Editing an antibody Fv against a BolA family protein

The target is a bacterial transcriptional regulator of the BolA family.

Target sequence: MAMPAAEIEAMIRAALPDAIVEITDLAGDGDHYSARVVSQAFAGLTRVKQHKLVYDALGGRMGGQLHALQLTTSVPN

Starting Fv, numbered sequentially along each chain: VH: EVQLVQSGAEVKKPGSSVKVSCKASGGTPRSIIASWVRQAPGQGLEWMGGIKLSKGTTNYAQKFQGRVTITADESTSTAYMELSSLRSEDTAVYYCARWDLDDDFIPRPSWGQGTLVTVSS VL: NFMLTQPHSVSESPGKTVTISCTRSSGNIGKNAVYWYQQRPGSAPTTVIYRNDKRSSGVPDRFSGSIDSSSNSASLTISGLKTEDEADYYCQSDDNSLKVRVFGGGTKLTVL

Predicted structure:
Amino acid sequence: MAMPAAEIEAMIRAALPDAIVEITDLAGDGDHYSARVVSQAFAGLTRVKQHKLVYDALGGRMGGQLHALQLTTSVPN
Amino acid sequence: EVQLVQSGAEVKKPGSSVKVSCKASGGTPRSIIASWVRQAPGQGLEWMGGIKLSKGTTNYAQKFQGRVTITADESTSTAYMELSSLRSEDTAVYYCARWDLDDDFIPRPSWGQGTLVTVSS
Amino acid sequence: NFMLTQPHSVSESPGKTVTISCTRSSGNIGKNAVYWYQQRPGSAPTTVIYRNDKRSSGVPDRFSGSIDSSSNSASLTISGLKTEDEADYYCQSDDNSLKVRVFGGGTKLTVL
């Protein structure tokens, strides 16, 4: 089922309160998103672990409600 | 890699209907949306509507609401657009665009070759 | 509804760089992906850029796409212009609330 971009953003910010989060709907369908997430929580983590933090924030919705989420993660300058 | 082939040109009388097909050849491994766009002579691209292939949910531009019906048959990888109550202003090239996920699961549209529909007495 | 506004035409000499703008009248341009299509005379459109900045297969790296949140616009930049780049260019984005797709008016690129 479609998941609003604002809900995705809110869930990420709840888990990563310092995050800058930019959500883009890739096809206008509410099913395929790109997210750019910037947080100090990523410091010292591999890309896989950074992405895991974001996926964990979404509470298992990656397989059920959200068909695809493309991630770009980084540490603040 | 995916080719979209549309049905041939049509000449129609005012008040009739036209149904244009758009078949994906070479497979449609991750197709998510089929969309229809038209272009009148000398004009730009105008979105008519589209269908989400997973559920068959349709959305139409307000201008065409009530006159356009978009359907899809995924067993044949074919989308259809039917436009009713044709008028001379509907003379245009009708394009299908099909949205497939690339290797990174990012949606990418591909375009059909276009179908000229001419509405004349 | 929102509009995507493009210049009607742009021209530039071979070897130079041109930028085609696409300004969204309302809502945040960063919330929906922007697509760029090339249409040569008598031909169907082809996708050159998808998801704001990703080139389609076979598109030279002298084509690039970008988003500027401060001006609420997207841009297509073509460097090292060649005569084969002469075409109409359309941007496209979406309105999530109305579930509609919106095209810019198109830009005719002339390479002199």
């Amino acid at each position: 089922m479609a998941m609003p971009a604002a809900e995705i953003e809110a869930m990420i910010r709840a888990a990563l309160p310092d995050a800058i989060v930019e959500i883009t709907d890739l096809a206008g369908d509410g099913d395929h998103y790109s997210a750019r997430v910037v947080s100090q929580a990523f410091a010292g983590l591999t890309r896989v672990k950074q992405h895991k933090l974001v996926y964990d924030a979404l509470g298992g919705r990656m397989g059920g409600q959200l068909h695809a989420l493309q991630l770009t993660t980084s540490v603040p300058n | 890699e995916v080719q979209l082939v549309q049905s041939g040109a049509e000449v129609k009388k005012p008040g009739s209907s036209v149904k244009v097909s758009c078949k994906a050849s070479g497979g449609t491994p991750r197709s998510i949306i089929a969309s229809w766009v038209r272009q009148a002579p000398g004009q730009g691209l105008e979105w008519m509507g589209g269908i989400k292939l997973s559920k068959g949910t349709t959305n139409y531009a307000q201008k065409f609401q009530g006159r356009v019906t978009i359907t899809a048959d995924e067993s044949t990888s074919t989308a259809y657009m039917e436009l009713s109550s044709l008028r001379s202003e509907d003379t245009a090239v009708y394009y299908c665009a099909r949205w497939d996920l690339d290797d990174d699961f990012i949606p990418r549209p591909s375009w059909g070759q276009g179908t000229l529909v001419t509405v004349s007495s | 509804n929102f509009m995507l506004t493009q210049p009607h035409s742009v021209s530039e000499s071979p070897g130079k760089t041109v930028t085609i703008s696409c300004t969204r009248s309302s809502g945040n341009i960063g919330k929906n992906a922007v697509y760029w299509y090339q249409q040569r005379p008598g031909s169907a459109p082809t996708t050159v850029i998808y998801r704001n900045d990703k080139r389609s297969s076979g598109v030279p790296d002298r084509f690039s796409g970008s988003i500027d949140s401060s001006s609420n616009s997207a841009s297509l930049t073509i460097s090292g212009l060649k005569t084969e780049d002469e075409a109409d260019y359309y941007c496209q984005s979406d309105d999530n609330s109305l579930k509609v797709r919106v095209f810019g008016g198109g830009t005719k690129l002339t390479v002199l």

All structures and binding changes here are computed predictions, not lab measurements.

Step 1 is light R101P, replacing an arginine that hydrogen bonds to the backbone of target A27. The predicted interface becomes far weaker, and the starting design remains the baseline. The variant cannot be placed reliably on the target. Proline cannot donate that bond and may also distort the loop.

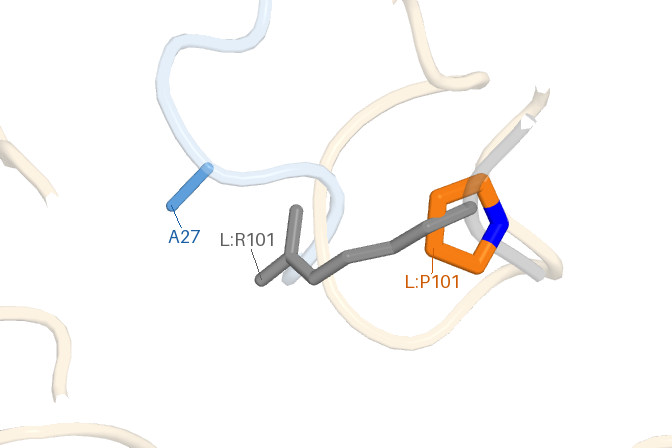
Light R101P overlaid on the earlier pose near target A27, with the old side chain gray, the new one orange and the target blue. These views use one predicted model apiece and draw its polar contacts as dashes; the text goes by what most predictions agree on, which may be fewer bonds.

Step 2 is light N96S. The asparagine rests against target D25 and hydrogen bonds to it. The binder gains predicted affinity, so this becomes the baseline. Serine keeps the bond with less bulk, which may fit better beside the aspartate, and heavy F105 picks up contact with target H67.

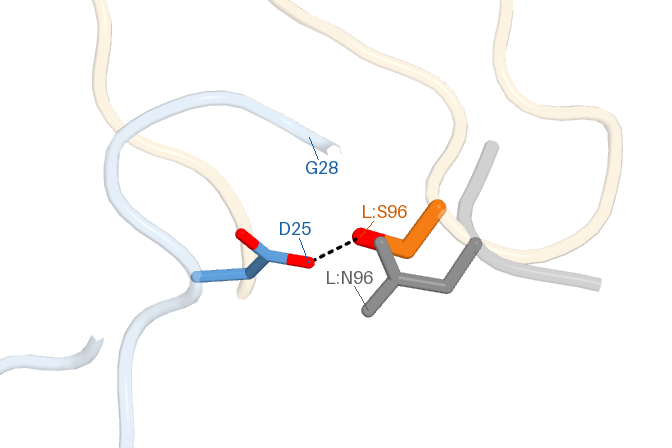
Light N96S with target D25 and G28.

Step 3 is light K31R, at a lysine whose backbone pairs with that of target D25. The computed verdict is about even, so the baseline stays. Arginine makes the same bond, as expected for a contact that uses no side chain.

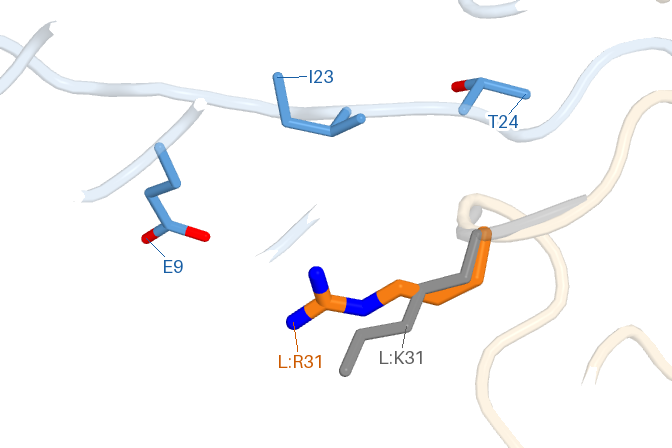
Light K31R with target E9, I23 and T24.

Step 4 is light K31R+L98V, pairing that swap with one at a leucine lacking steady target contact. Predicted engagement is comparable to the baseline, and neither edit is kept. Light R31 now forms a salt bridge with target E9, apparently worth little here, while the valine finds no lasting partner.

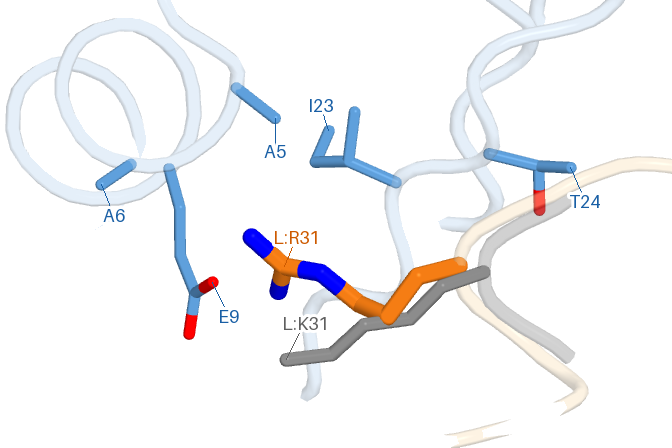
Light K31R with target A5, A6, E9, I23 and T24.

Step 5 is light G30V+K31R+D94Y. The glycine and lysine backbones bond to target T24 and D25 respectively, while the aspartate lies against target G28 and bonds to its backbone. The modelled interface weakens, and the set is dropped. Both backbone bonds survive and the arginine reaches target E9, but tyrosine covers target A27 and G28 and bonds to the L26 backbone instead. Its bulk is a plausible cause, though not isolated here.

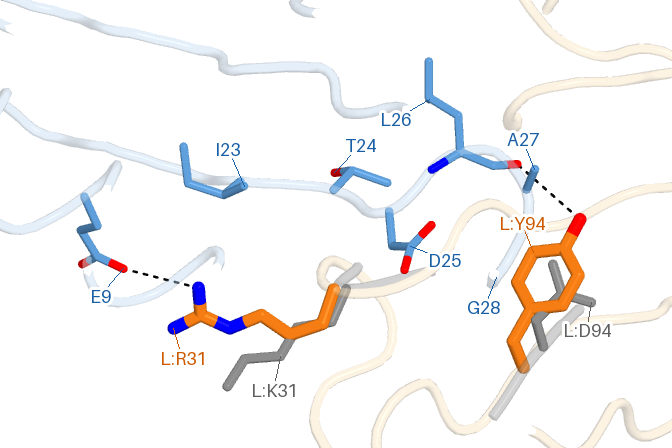
Light K31R+D94Y with target E9 and I23 through G28.

Step 6 is heavy L101I + light G30V+K31R. The leucine touches target H32, and the light positions hold target T24 and D25 through their backbones. Predicted affinity rises, and all three edits join the baseline. Those contacts persist, while valine adds packing against target E22 and arginine bridges to target E9. The additions may help, but so may isoleucine's shape, and the credit cannot be divided.

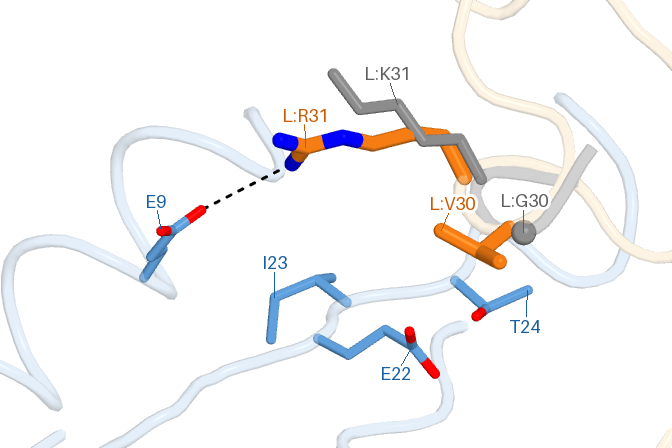
Light G30V+K31R with target E9, E22, I23 and T24.

Step 7 is heavy P107I + light D94Y+K99N. The proline sits on target L26 and A27, the aspartate bonds to target G28, and the lysine grazes target G28 and D29. The combination is predicted to be detrimental and is discarded. Isoleucine touches only target L26, tyrosine packs without the hydrogen bond, and asparagine has no stable contact. Heavy F105 gains target L26 and L69 and heavy K55 bridges to target D31, but heavy I32 leaves target H32. The losses seemingly outweigh the gains.

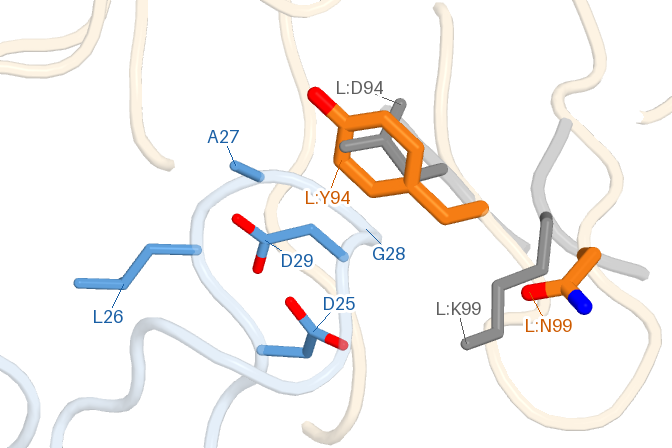
Light D94Y+K99N with target D25 through D29.

Step 8 is heavy S54D+P107I. The serine has no regular partner, and the proline contacts target L26 and A27. Modelled engagement improves, so both edits carry forward. Isoleucine keeps target L26, heavy F105 gains target L26 and L69, and heavy K52 trades its bond to the target D29 backbone for a salt bridge with that residue. These shifts may offset placing heavy D54 near the like charge of target D31 and losing light D94's bond to target G28. Neither edit is tested alone.

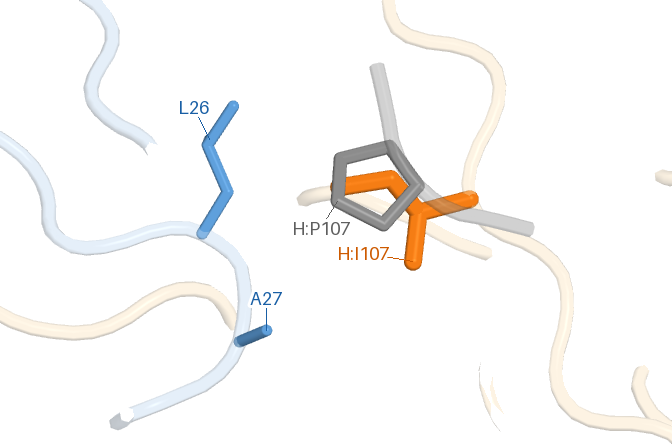
Heavy P107I with target L26 and A27.

Step 9 is light D94R+S96N. The aspartate rests on target G28, and the serine bonds to target D25. The interface is predicted to become far weaker, so the baseline holds. Arginine bridges to target D25 and bonds to the G28 backbone, but asparagine only brushes target D25, and heavy K52 loses its bridge to target D29. Arginine may be displacing its neighbour, so an attractive new charge pair need not help overall.

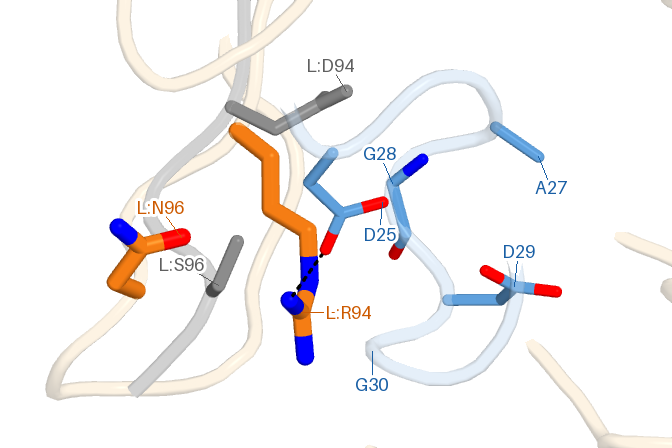
Light D94R+S96N with target D25 and A27 through G30.

Step 10 is heavy P29S + light D94Y+S96D. The proline has no steady contact, while the aspartate touches target G28 and the serine bonds to target D25. Predicted affinity falls sharply, and nothing is kept. Heavy S29 stays unengaged and tyrosine still meets target G28, but light D96 puts a negative charge beside target D25. Repulsion in place of a hydrogen bond probably contributes.

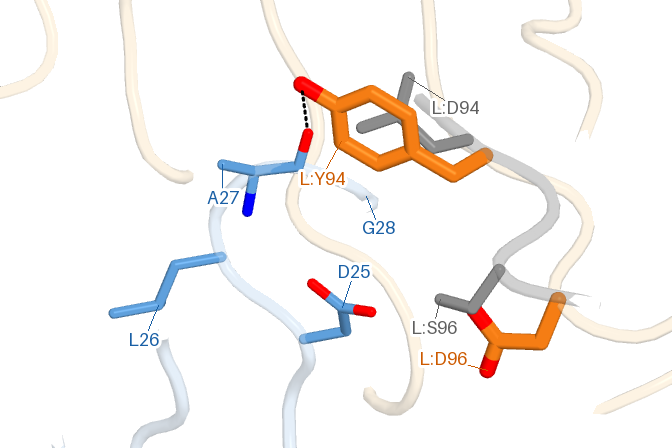
Light D94Y+S96D with target D25 through G28.

Step 11 is light D94Y alone, replacing the aspartate against target G28. The computed verdict is detrimental, so aspartate stays. Tyrosine packs on target A27 and G28 and bonds to the A27 backbone, yet light S96 loses its bond to target D25 and heavy K52 its bridge to target D29. The ring seems to make its contacts at the expense of others.

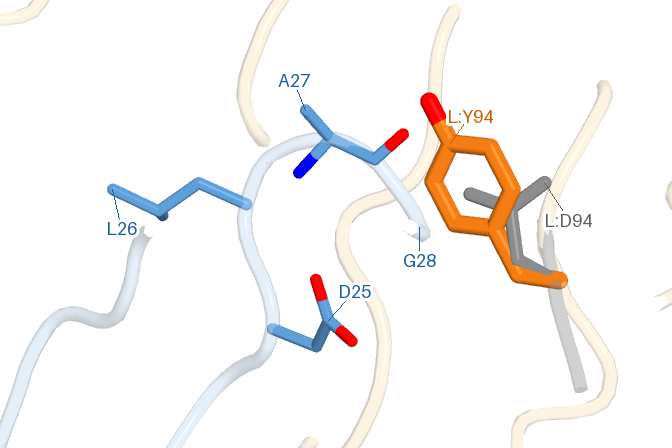
Light D94Y with target D25 through G28.

Step 12 is light V30N+R31S. The valine backbone bonds to target T24, while the arginine touches target A5, bridges to E9 and pairs with the D25 backbone. Predicted engagement is reduced, and the baseline stands. The backbone bonds remain and asparagine bonds to target E22, but serine reaches neither target A5 nor E9. That suggests the long, positive side chain is useful in this setting, although either edit could be responsible.

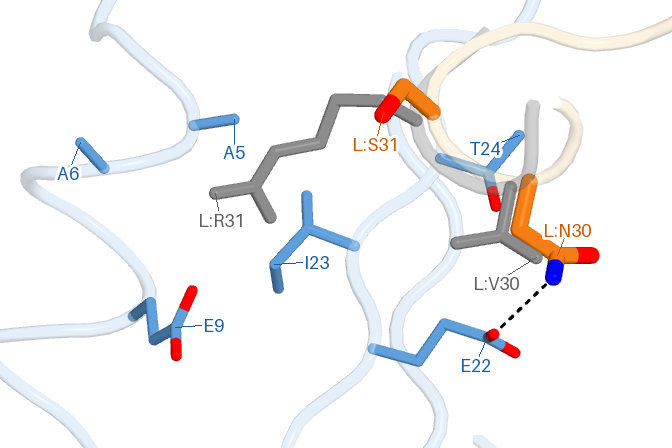
Light V30N+R31S with target A5, A6, E9 and E22 through T24.

Step 13 is heavy K55S+F105L + light D94Y. The lysine has no lasting contact, the phenylalanine lies across target L26, A68, L69 and Q70, and the aspartate meets target G28. The modelled interface gets weaker, so the edits are dropped. Serine stays unengaged, leucine exchanges target L69 for H32, and tyrosine bonds to the target G28 backbone. Light S96 and heavy K52 lose the same interactions as with light D94Y alone, so leucine cannot be singled out.

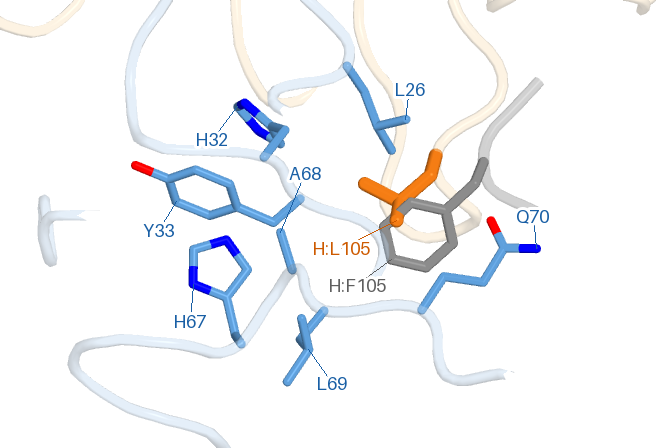
Heavy F105L with target L26, H32, Y33 and H67 through Q70.

Step 14 is heavy F105P, removing that same ring from target L26, A68, L69 and Q70. The binder loses predicted affinity, and phenylalanine stays. Proline merely skims target Q70, so the likely cost is leaving a largely hydrophobic patch uncovered.

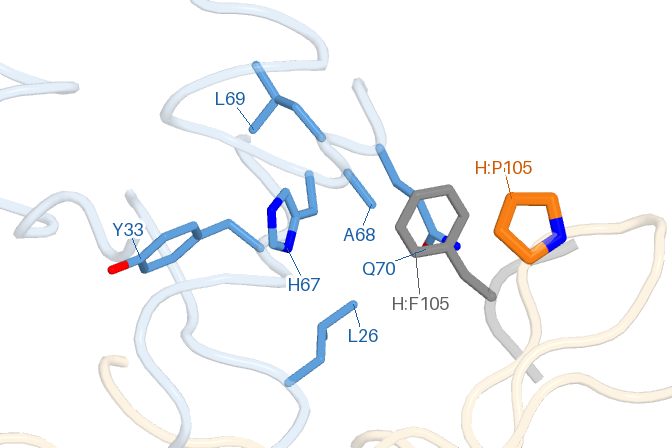
Heavy F105P with target L26, Y33 and H67 through Q70.

Step 15 is light D94L, again at the aspartate beside target G28. The prediction is strongly detrimental, and the edit is discarded. Leucine still touches that glycine, but heavy K52 loses its bridge to target D29 and light R31 leaves target A5. Together with the tyrosine and arginine variants, this suggests the site suits a small polar side chain.

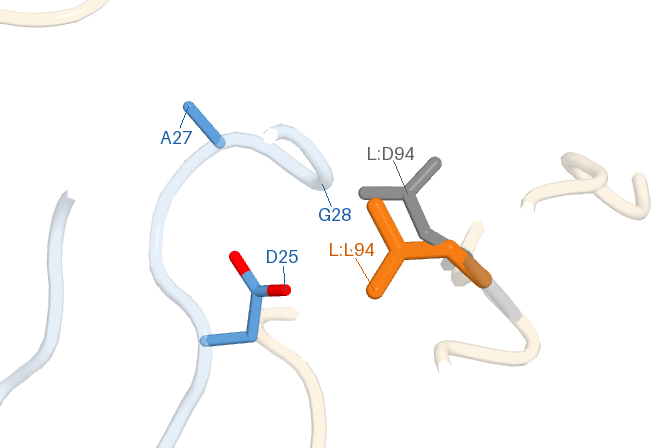
Light D94L with target D25, A27 and G28.

Step 16 is light A33Y. The alanine pairs backbones with target D25 and nestles against target L26. Computed engagement is greatly reduced, so alanine stays. Tyrosine touches target T24 and L26, but the backbone pairing disappears, as does light Y35's bond to the target L26 backbone. The ring probably pries the chains apart.

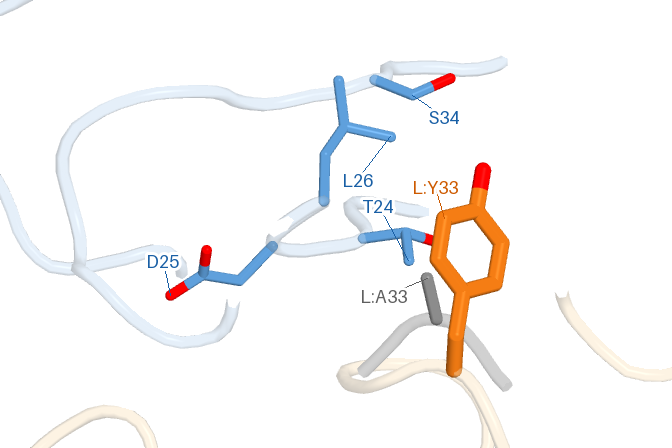
Light A33Y with target T24, D25, L26 and S34.

Step 17 is heavy R108Q, at an arginine with no consistent target contact. The predicted interface becomes stronger, and the edit is kept. Glutamine has no steady contact either. Light D94 regains its bond to target G28, heavy D54 is no longer close to target D31, and heavy I32 leaves target H32. The effect is presumably indirect, and the contacts do not establish its cause.

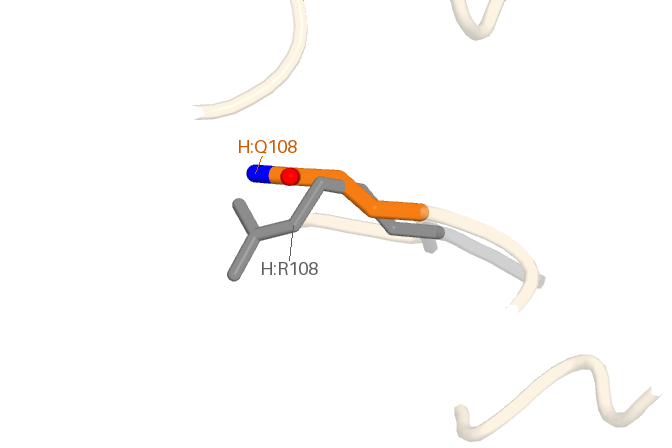
Heavy R108Q, with no target residue near enough to draw.

The best design carries heavy S54D+L101I+P107I+R108Q and light G30V+K31R+N96S. It has a confidently modelled interface and is predicted to bind far better than the start.

Final sequence: VH: EVQLVQSGAEVKKPGSSVKVSCKASGGTPRSIIASWVRQAPGQGLEWMGGIKLDKGTTNYAQKFQGRVTITADESTSTAYMELSSLRSEDTAVYYCARWDIDDDFIIQPSWGQGTLVTVSS VL: NFMLTQPHSVSESPGKTVTISCTRSSGNIVRNAVYWYQQRPGSAPTTVIYRNDKRSSGVPDRFSGSIDSSSNSASLTISGLKTEDEADYYCQSDDSSLKVRVFGGGTKLTVL

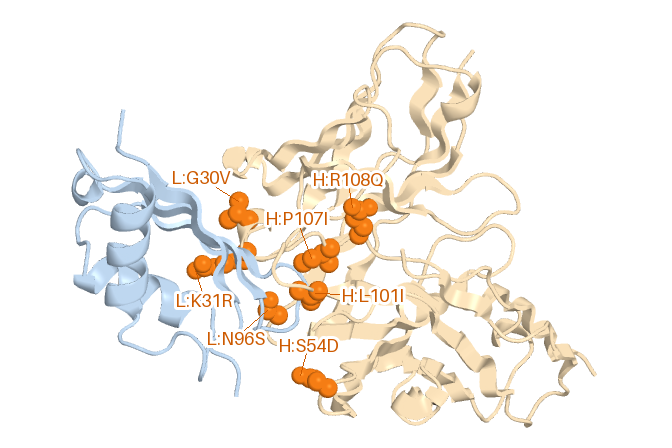
The final complex, with the target pale blue, the binder pale orange and the changed side chains as orange spheres.

The predictions favor a binder that closely follows target T24 through D31. Light V30, R31 and A33 hold target T24 and D25 through backbone bonds, while light Y35 and R101 bond to the backbone of target L26 and A27. The preferred side chains nearby are small: alanine at light 33, aspartate at light 94 and serine at light 96.

Around that core, they favor positive charges at heavy 52 for target D29 and D31, and probably at light 31 for target E9, though arginine alone matches lysine. Hydrophobic packing comes from heavy I101 on target H32, heavy I107 on target L26, and heavy F105 across target L26 and A68 through Q70. They disfavor bulk at light 33 or 94, proline at light 101 or heavy 105, and probably a negative charge at light 96.